# Side-chain changes in a minibinder for a DUF3055 protein

The target is a DUF3055 domain-containing protein from Nosocomiicoccus.

Target sequence: MLKHYLYDDNETPNARYVGFAGDFGRYDLAIIQTSKFFGKSLVLNMQNNTFSIVGTDDLNEPGYIAHALQFSDDQADEVIEFLKDIISPGWFMDY

Starting minibinder: MSPQEVFQEAMNMSPEEVEDFLEEIKNNPEEFGFNGSDDDDDFMIAILIITAIIEWKKAQQQQ

Structure prediction before any mutation:
Amino acid sequence: MLKHYLYDDNETPNARYVGFAGDFGRYDLAIIQTSKFFGKSLVLNMQNNTFSIVGTDDLNEPGYIAHALQFSDDQADEVIEFLKDIISPGWFMDY
Amino acid sequence: MSPQEVFQEAMNMSPEEVEDFLEEIKNNPEEFGFNGSDDDDDFMIAILIITAIIEWKKAQQQQ
């Protein structure tokens, strides 16, 4: 069975599904980590069917997350704080 | 077909329909506008998106 089309070894890319609520809304995200995107993660917005490939530079780019995932600026700030906790601690090539 | 269009289509499908969609794209990438190689970033992104959507929809059904 060929299930490794998207990666070269037997490790399956992990999708992390997170739902959380902040002051400006509720968020449902899928976060897919793979080395094939130079240490960036594929982030899916499950509420509005948008996605972006996100690294540390993108999290710090003014307006990027808001535009890419179709959040308000206030919502994007909450999502960025969350993604920094998920993407950054000990896992990541996006340093 | 772009990865954004794939995402939109897959989210509108039942879990069974999404599994069929994934198989069709994997087996016939040219019919969807992909070249089917692992260096086609759009093809790889589309496959990752569909695979994640299948898992997400199954999780929503089980619980």

All structures here are computed models, and the binding outcomes are predictions drawn from them, not measurements.

## Variant 1

Q: What follows from F43M and I47L, both in the binder's third helix?

A: The pair is predicted to be tolerated. F43 rests against target Y5, a contact methionine does not keep, and binder I45 loses target F37. Position 47 has no lasting contact either way. The Y5 contact appears dispensable, and the starting design stays.

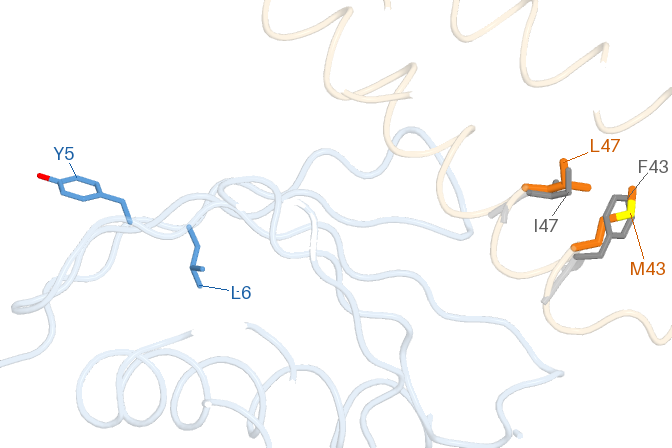
F43M and I47L near target Y5 and L6, with old side chains gray, new ones orange and target residues blue. The close-ups each come from a single predicted structure, whose polar contacts are dashed; some don't hold up in repeat predictions, and the text doesn't count them.

## Variant 2

Q: How does the binder fare with F7Y in its first helix and L48K in its third?

A: Predicted affinity is far lower, and both changes are dropped. F7 normally lies against target L44, N49, T50 and F51, and L48 against L6, P13, I32, F37 and L42. The variant has no reliable modelled placement. Adding a hydroxyl and a charge to these largely nonpolar patches is probably costly, but their effects cannot be separated.

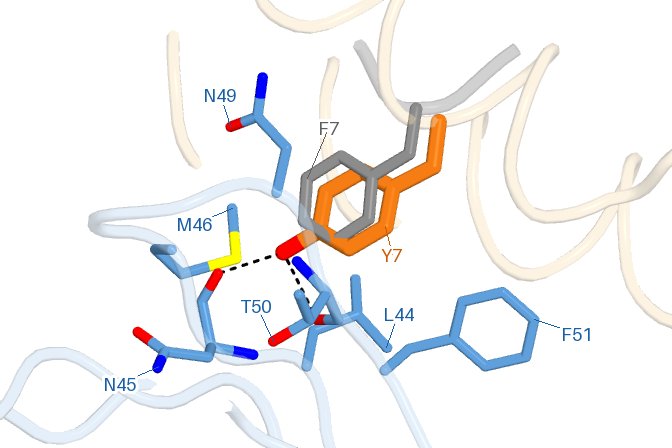
F7Y with target L44, M46, N49, T50 and F51.

## Variant 3

Q: What do the neighbouring changes F43L and M44H do?

A: Predicted affinity is about the same, so neither is kept. Position 43 again gives up target Y5. Binder M44 only grazes target L6 and K36, whereas histidine settles against K36, and binder L48 loses target F37. This stretch of helix seems to accept varied side chains.

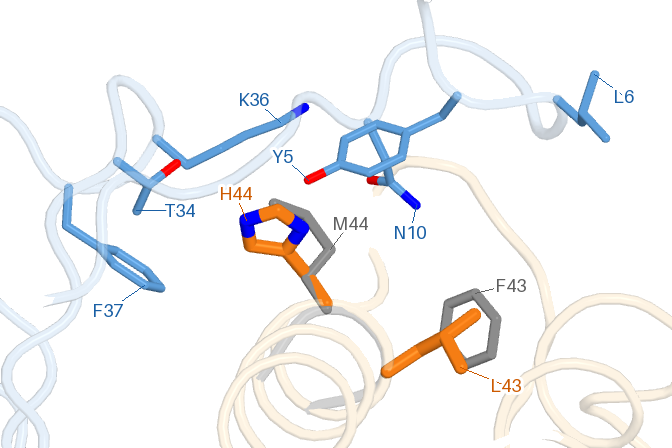
F43L and M44H near target Y5, L6 and K36.

## Variant 4

Q: What is the effect of M11I in the first helix with E55L in the third?

A: The combination is predicted to be damaging and is discarded. M11 lies against target M46 and N49, which the shorter, branched isoleucine hardly reaches. E55 rests on target Y17, while leucine only brushes A15. Binder F7 gains target M46, apparently too little to compensate. Either loss could be responsible.

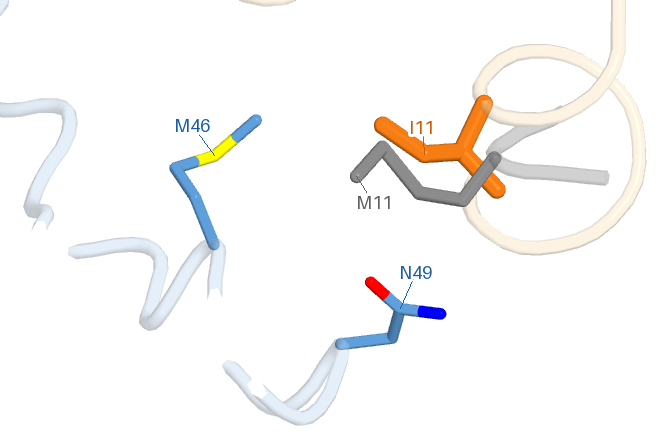
M11I beside target M46 and N49.

## Variant 5

Q: What happens with Q8N in the first helix and A59R late in the third?

A: By the model, this variant is more likely to bind, and it becomes the best design so far. Asparagine preserves the hydrogen bond Q8 makes to target N49. A59 has no steady partner, but arginine reaches target Y17, although binder A52 loses its backbone hydrogen bond to that tyrosine. A long side chain lying against the aromatic ring is a plausible source of the gain, though Q8N may contribute.

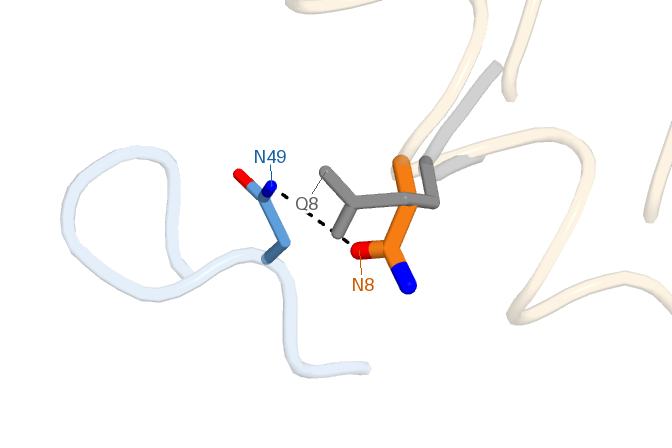
Q8N beside target N49.

## Variant 6

Q: With N8 and R59 in place, what comes of M1S and A52V?

A: The pair is predicted to be advantageous and joins the best design so far. The binder's first residue stays clear of the target in both forms. Position 52, in the third helix, meets target Y17 and I32 before and after. Valine's extra methyl groups may fill that hydrophobic space more fully, although A52V is not tested alone.

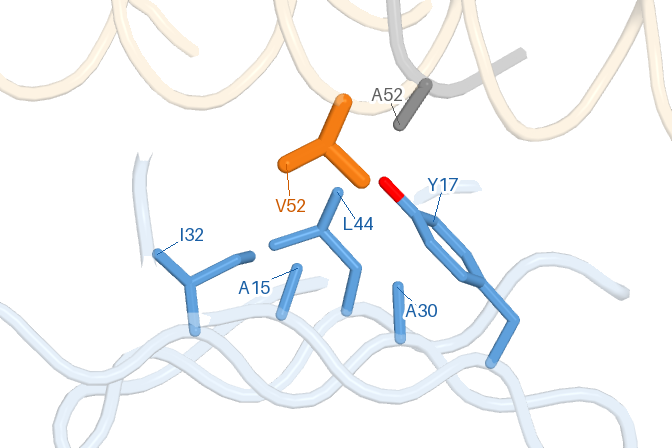
A52V among target A15, Y17, A30, I32 and L44.

## Variant 7

Q: How does F7L combined with L48K compare with the best design so far?

A: It is far less likely to bind, by the model, and is set aside. In the best design so far, F7 covers target L44, M46, N49, T50 and F51, while L48 meets P13, F37 and L42. The variant cannot be placed with confidence. As in variant 2, lysine would bring a charge into a greasy patch, but the accompanying loss of phenylalanine could also explain the result.

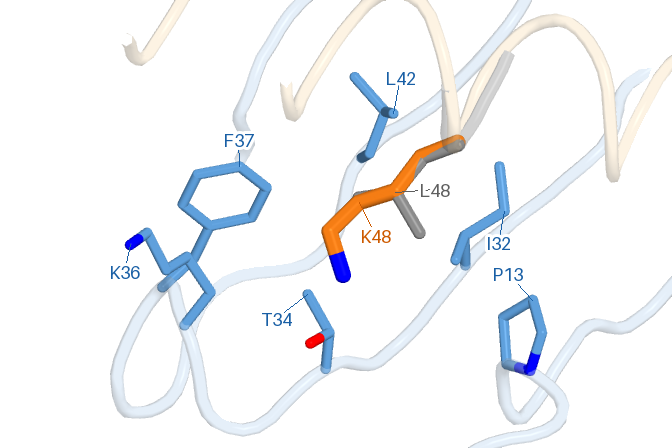
L48K laid onto the earlier design's pose, among target P13, I32, F37 and L42.

## Variant 8

Q: What do M44F and T51E, both in the third helix, bring?

A: Predicted affinity hardly moves, and neither is carried forward. M44 touches target K36, and the larger ring adds T34 and F37. Binder D41 also forms a salt bridge with K36. Meanwhile, glutamate loses T51's contact with target P13, and binder L48 trades P13 for I32. Gains and losses may cancel, or may all be minor.

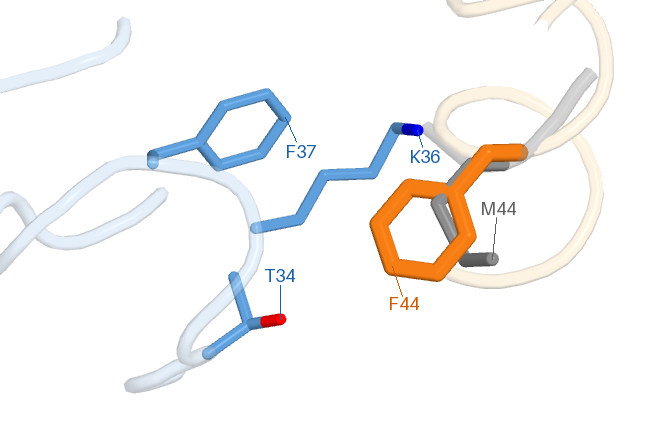
M44F with target T34, K36 and F37.

## Variant 9

Q: What results from F7Q and M11Y, a helical turn apart?

A: The model predicts severe damage, so the variant is dropped. Both new side chains retain only target N49. Position 7 loses L44, M46, T50 and F51, and position 11 loses M46. The binder shifts, with its M44 gaining target Y7 and F37 and its L48 leaving target L42. A polar amide probably replaces the phenyl ring poorly, though the bulky tyrosine may also disturb the fit.

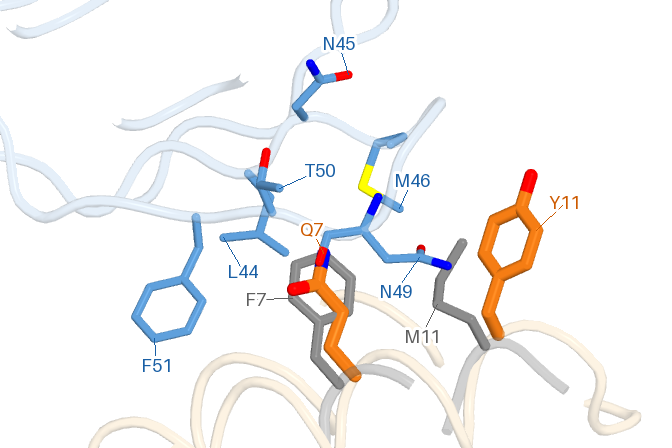
F7Q and M11Y near target L44, M46, N49 and F51.

## Variant 10

Q: What about E31K in a binder loop, together with I53V in the third helix?

A: Both are predicted to be tolerated, and the best design so far is unchanged. Position 31 has no persistent target contact with either charge. Binder position 53 only skims target M46, as isoleucine or valine, so removing a methyl group there probably costs little.

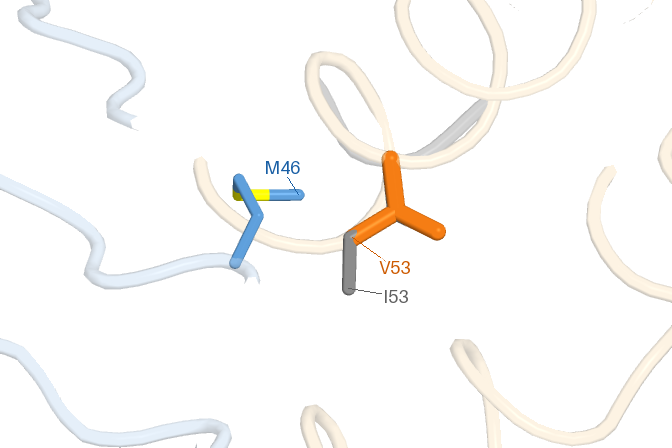
Binder I53V near target M46.

## Variant 11

Q: How does M44F fare when paired with the loop change S37K?

A: The variant is about as likely to bind, by the model, and is not adopted. Binder position 37 stays off the target. F44 again extends from target K36 to T34 and F37, the salt bridge from binder D41 to K36 reappears, and binder L48 gains target I32. The P13 contacts survive this time, yet there is still no benefit, so extra contact around K36 seems worth little.

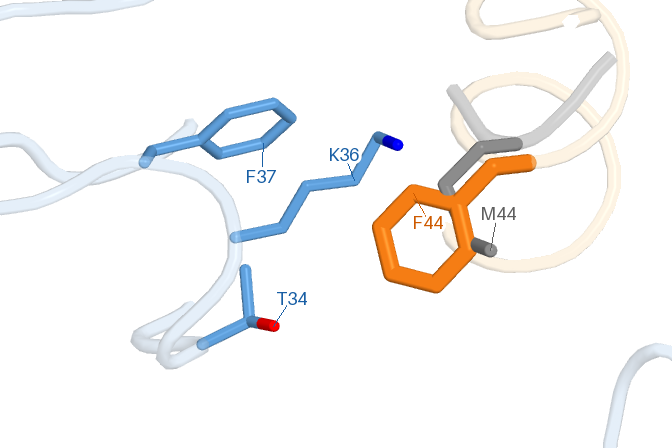
M44F beside target T34, K36 and F37.

## Variant 12

Q: What is the outcome of F7M with E55R?

A: Predicted affinity is lower, and the changes are left behind. Methionine keeps target L44 and N49 but loses the ring's contacts with M46, T50 and F51. Arginine keeps E55's contact with target Y17, adds T12 and hydrogen-bonds to the backbone of P13. Since position 55 gains contacts, the reduced coverage at position 7 is the likelier cause, though the charge reversal could matter.

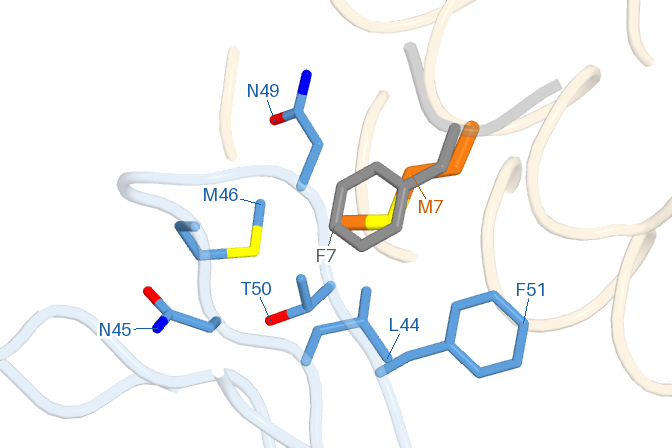
F7M with target L44, M46, N49, T50 and F51.

## Variant 13

Q: How does the binder respond to F7V plus N27M in its second helix?

A: Predicted affinity falls sharply, and the variant is not kept. Of F7's partners, valine retains only target F51. The binder shifts, so that its I45 and I49 meet target L42 in place of its L48. Position 27 is off the interface before and after, which points to F7V as the probable cause. Valine is hydrophobic but seems too small to span this patch.

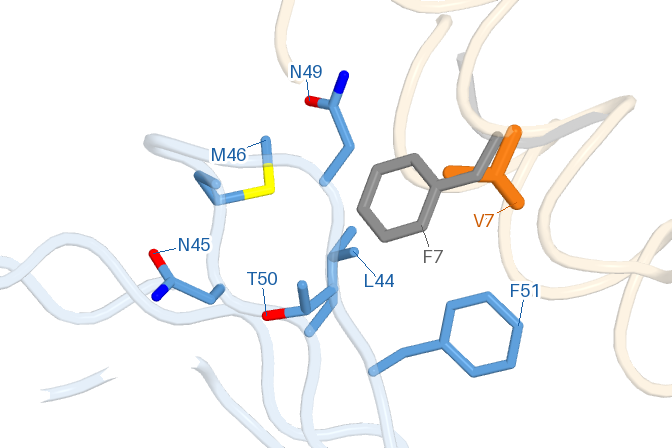
F7V near target L44, M46, N49, T50 and F51.

## Variant 14

Q: What happens when F7Q is paired with W56I in the third helix?

A: The pair is predicted to be highly damaging and is discarded. W56 normally spans target Y17 and M46, and F7 meets M46 as well as L44 and F51. Without the two rings, the model finds no dependable arrangement. Because F7Q also appears in the poorly performing variant 9, tryptophan's own contribution remains uncertain.

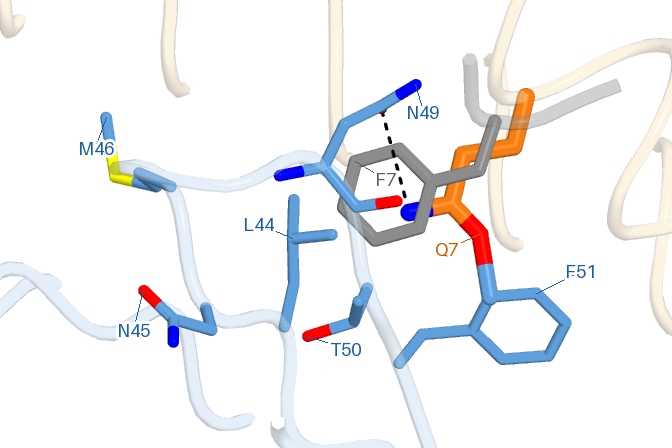
F7Q with target L44, M46, N49 and F51.

## Variant 15

Q: What do E23I in the second helix and D41E in the third do?

A: The model finds them tolerated, and neither is retained. Position 23 has no regular target partner in either form. D41 lightly touches target K36, while the longer glutamate grazes target I53 instead, and binder M44 gains target F37. Such marginal contacts apparently count for little.

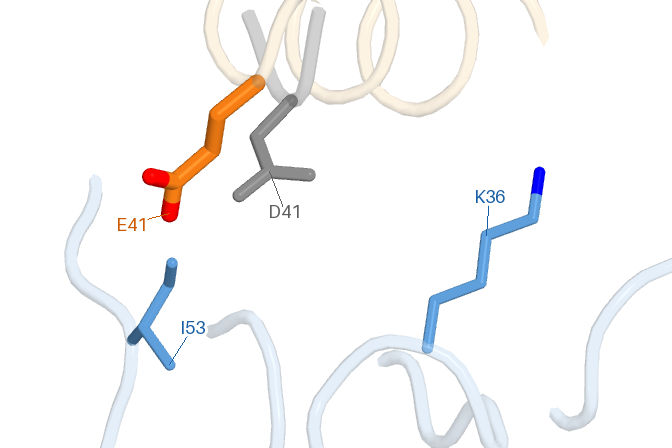
D41E near target K36 and I53.

## Variant 16

Q: What follows from L48I and I49M in the middle of the third helix?

A: Predicted affinity is essentially unchanged, and the best design so far stands. Isoleucine at 48 keeps target P13 but loses F37 and L42. Methionine at 49 meets target L44 and F51, just as I49 does. Both remain hydrophobic, which may matter more here than exact shape, although the contacts do not explain why losing F37 and L42 costs so little.

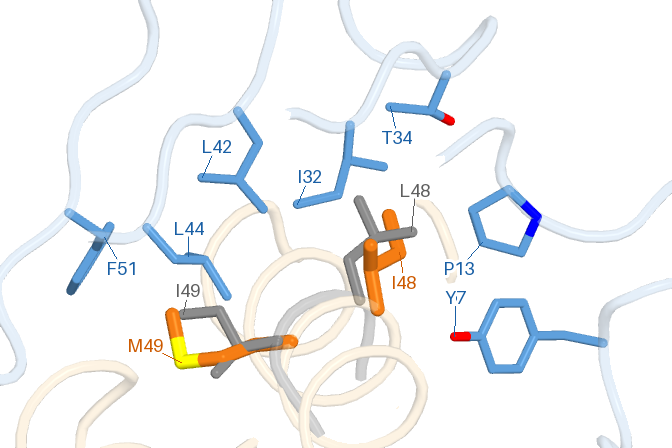
L48I and I49M among target P13, L42, L44 and F51.

## Variant 17

Q: How do Q4Y in the first helix and R59V in the third affect the design?

A: They make it less likely to bind, by the model, and are dropped. Tyrosine keeps Q4's contact with target F51 but loses its hydrogen bond to the backbone of target N49. Valine, like the original alanine, fails to hold the Y17 contact that R59 makes, and binder L48 loses target L42. This fits a need for reach at position 59, but the missing hydrogen bond could matter as much.

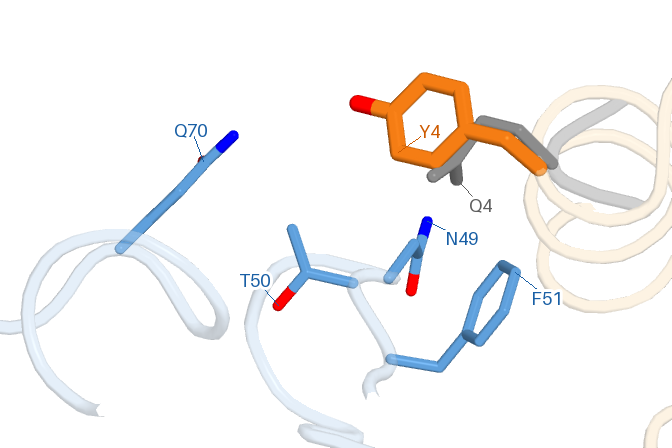
Q4Y near target N49, T50 and F51.

## Variant 18

Q: What comes of N27S with V52T?

A: This pair is predicted to be tolerated and is not carried forward. Position 27 again stays away from the target. Threonine keeps V52's contacts with target Y17 and I32 and adds L44, while binder L48 loses target P13. Threonine has nearly valine's shape, suggesting that filling this space matters more than being wholly nonpolar.

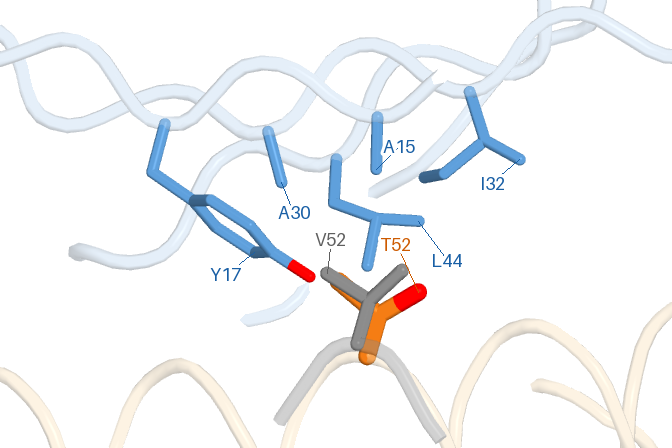
V52T among target Y17, I32 and L44.

## The resulting design

The best design overall is variant 6, which carries M1S, Q8N, A52V and A59R. Its predicted affinity is higher than the starting design's, and its interface is modelled with confidence.

Final sequence: SSPQEVFNEAMNMSPEEVEDFLEEIKNNPEEFGFNGSDDDDDFMIAILIITVIIEWKKRQQQQ

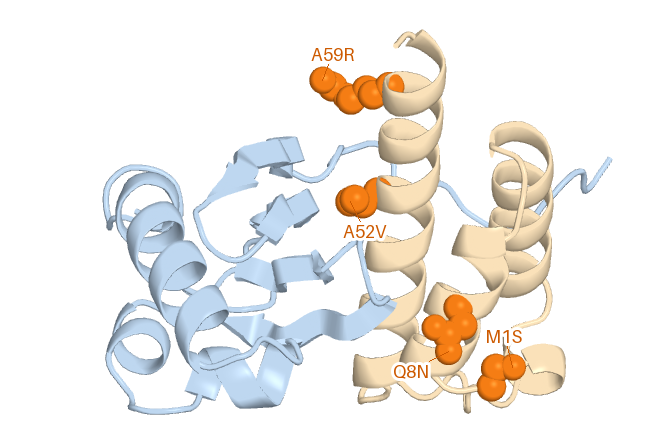
The whole final complex, with the target pale blue, the binder pale orange and the side chains that differ from the start as orange spheres.

## What this target wants

The predictions favor a binder whose first and third helices cover the hydrophobic surface of the target's strands. The clearest preference is for phenylalanine at binder position 7, against target L44, M46 and F51. Every variant replacing it fares worse, though each carries a second change. Around it, the favored design has amides at 4 and 8 that hydrogen-bond to target N49, and methionine at 11 reaching target M46.

In the third helix, the predictions favor hydrophobic side chains at 48 and 49, with some freedom of shape, and a small branched residue, valine or threonine, at 52. Binder E55, W56 and the long R59 gather around target Y17, although their individual contributions are unresolved.

Changes at binder positions 43 and 44, extra contact around target K36 and the tested changes away from the interface offer no clear predicted gain. The model's outcomes argue against smaller or more polar side chains at 7, lysine at 48, and changes that give up the contacts with target N49 and Y17.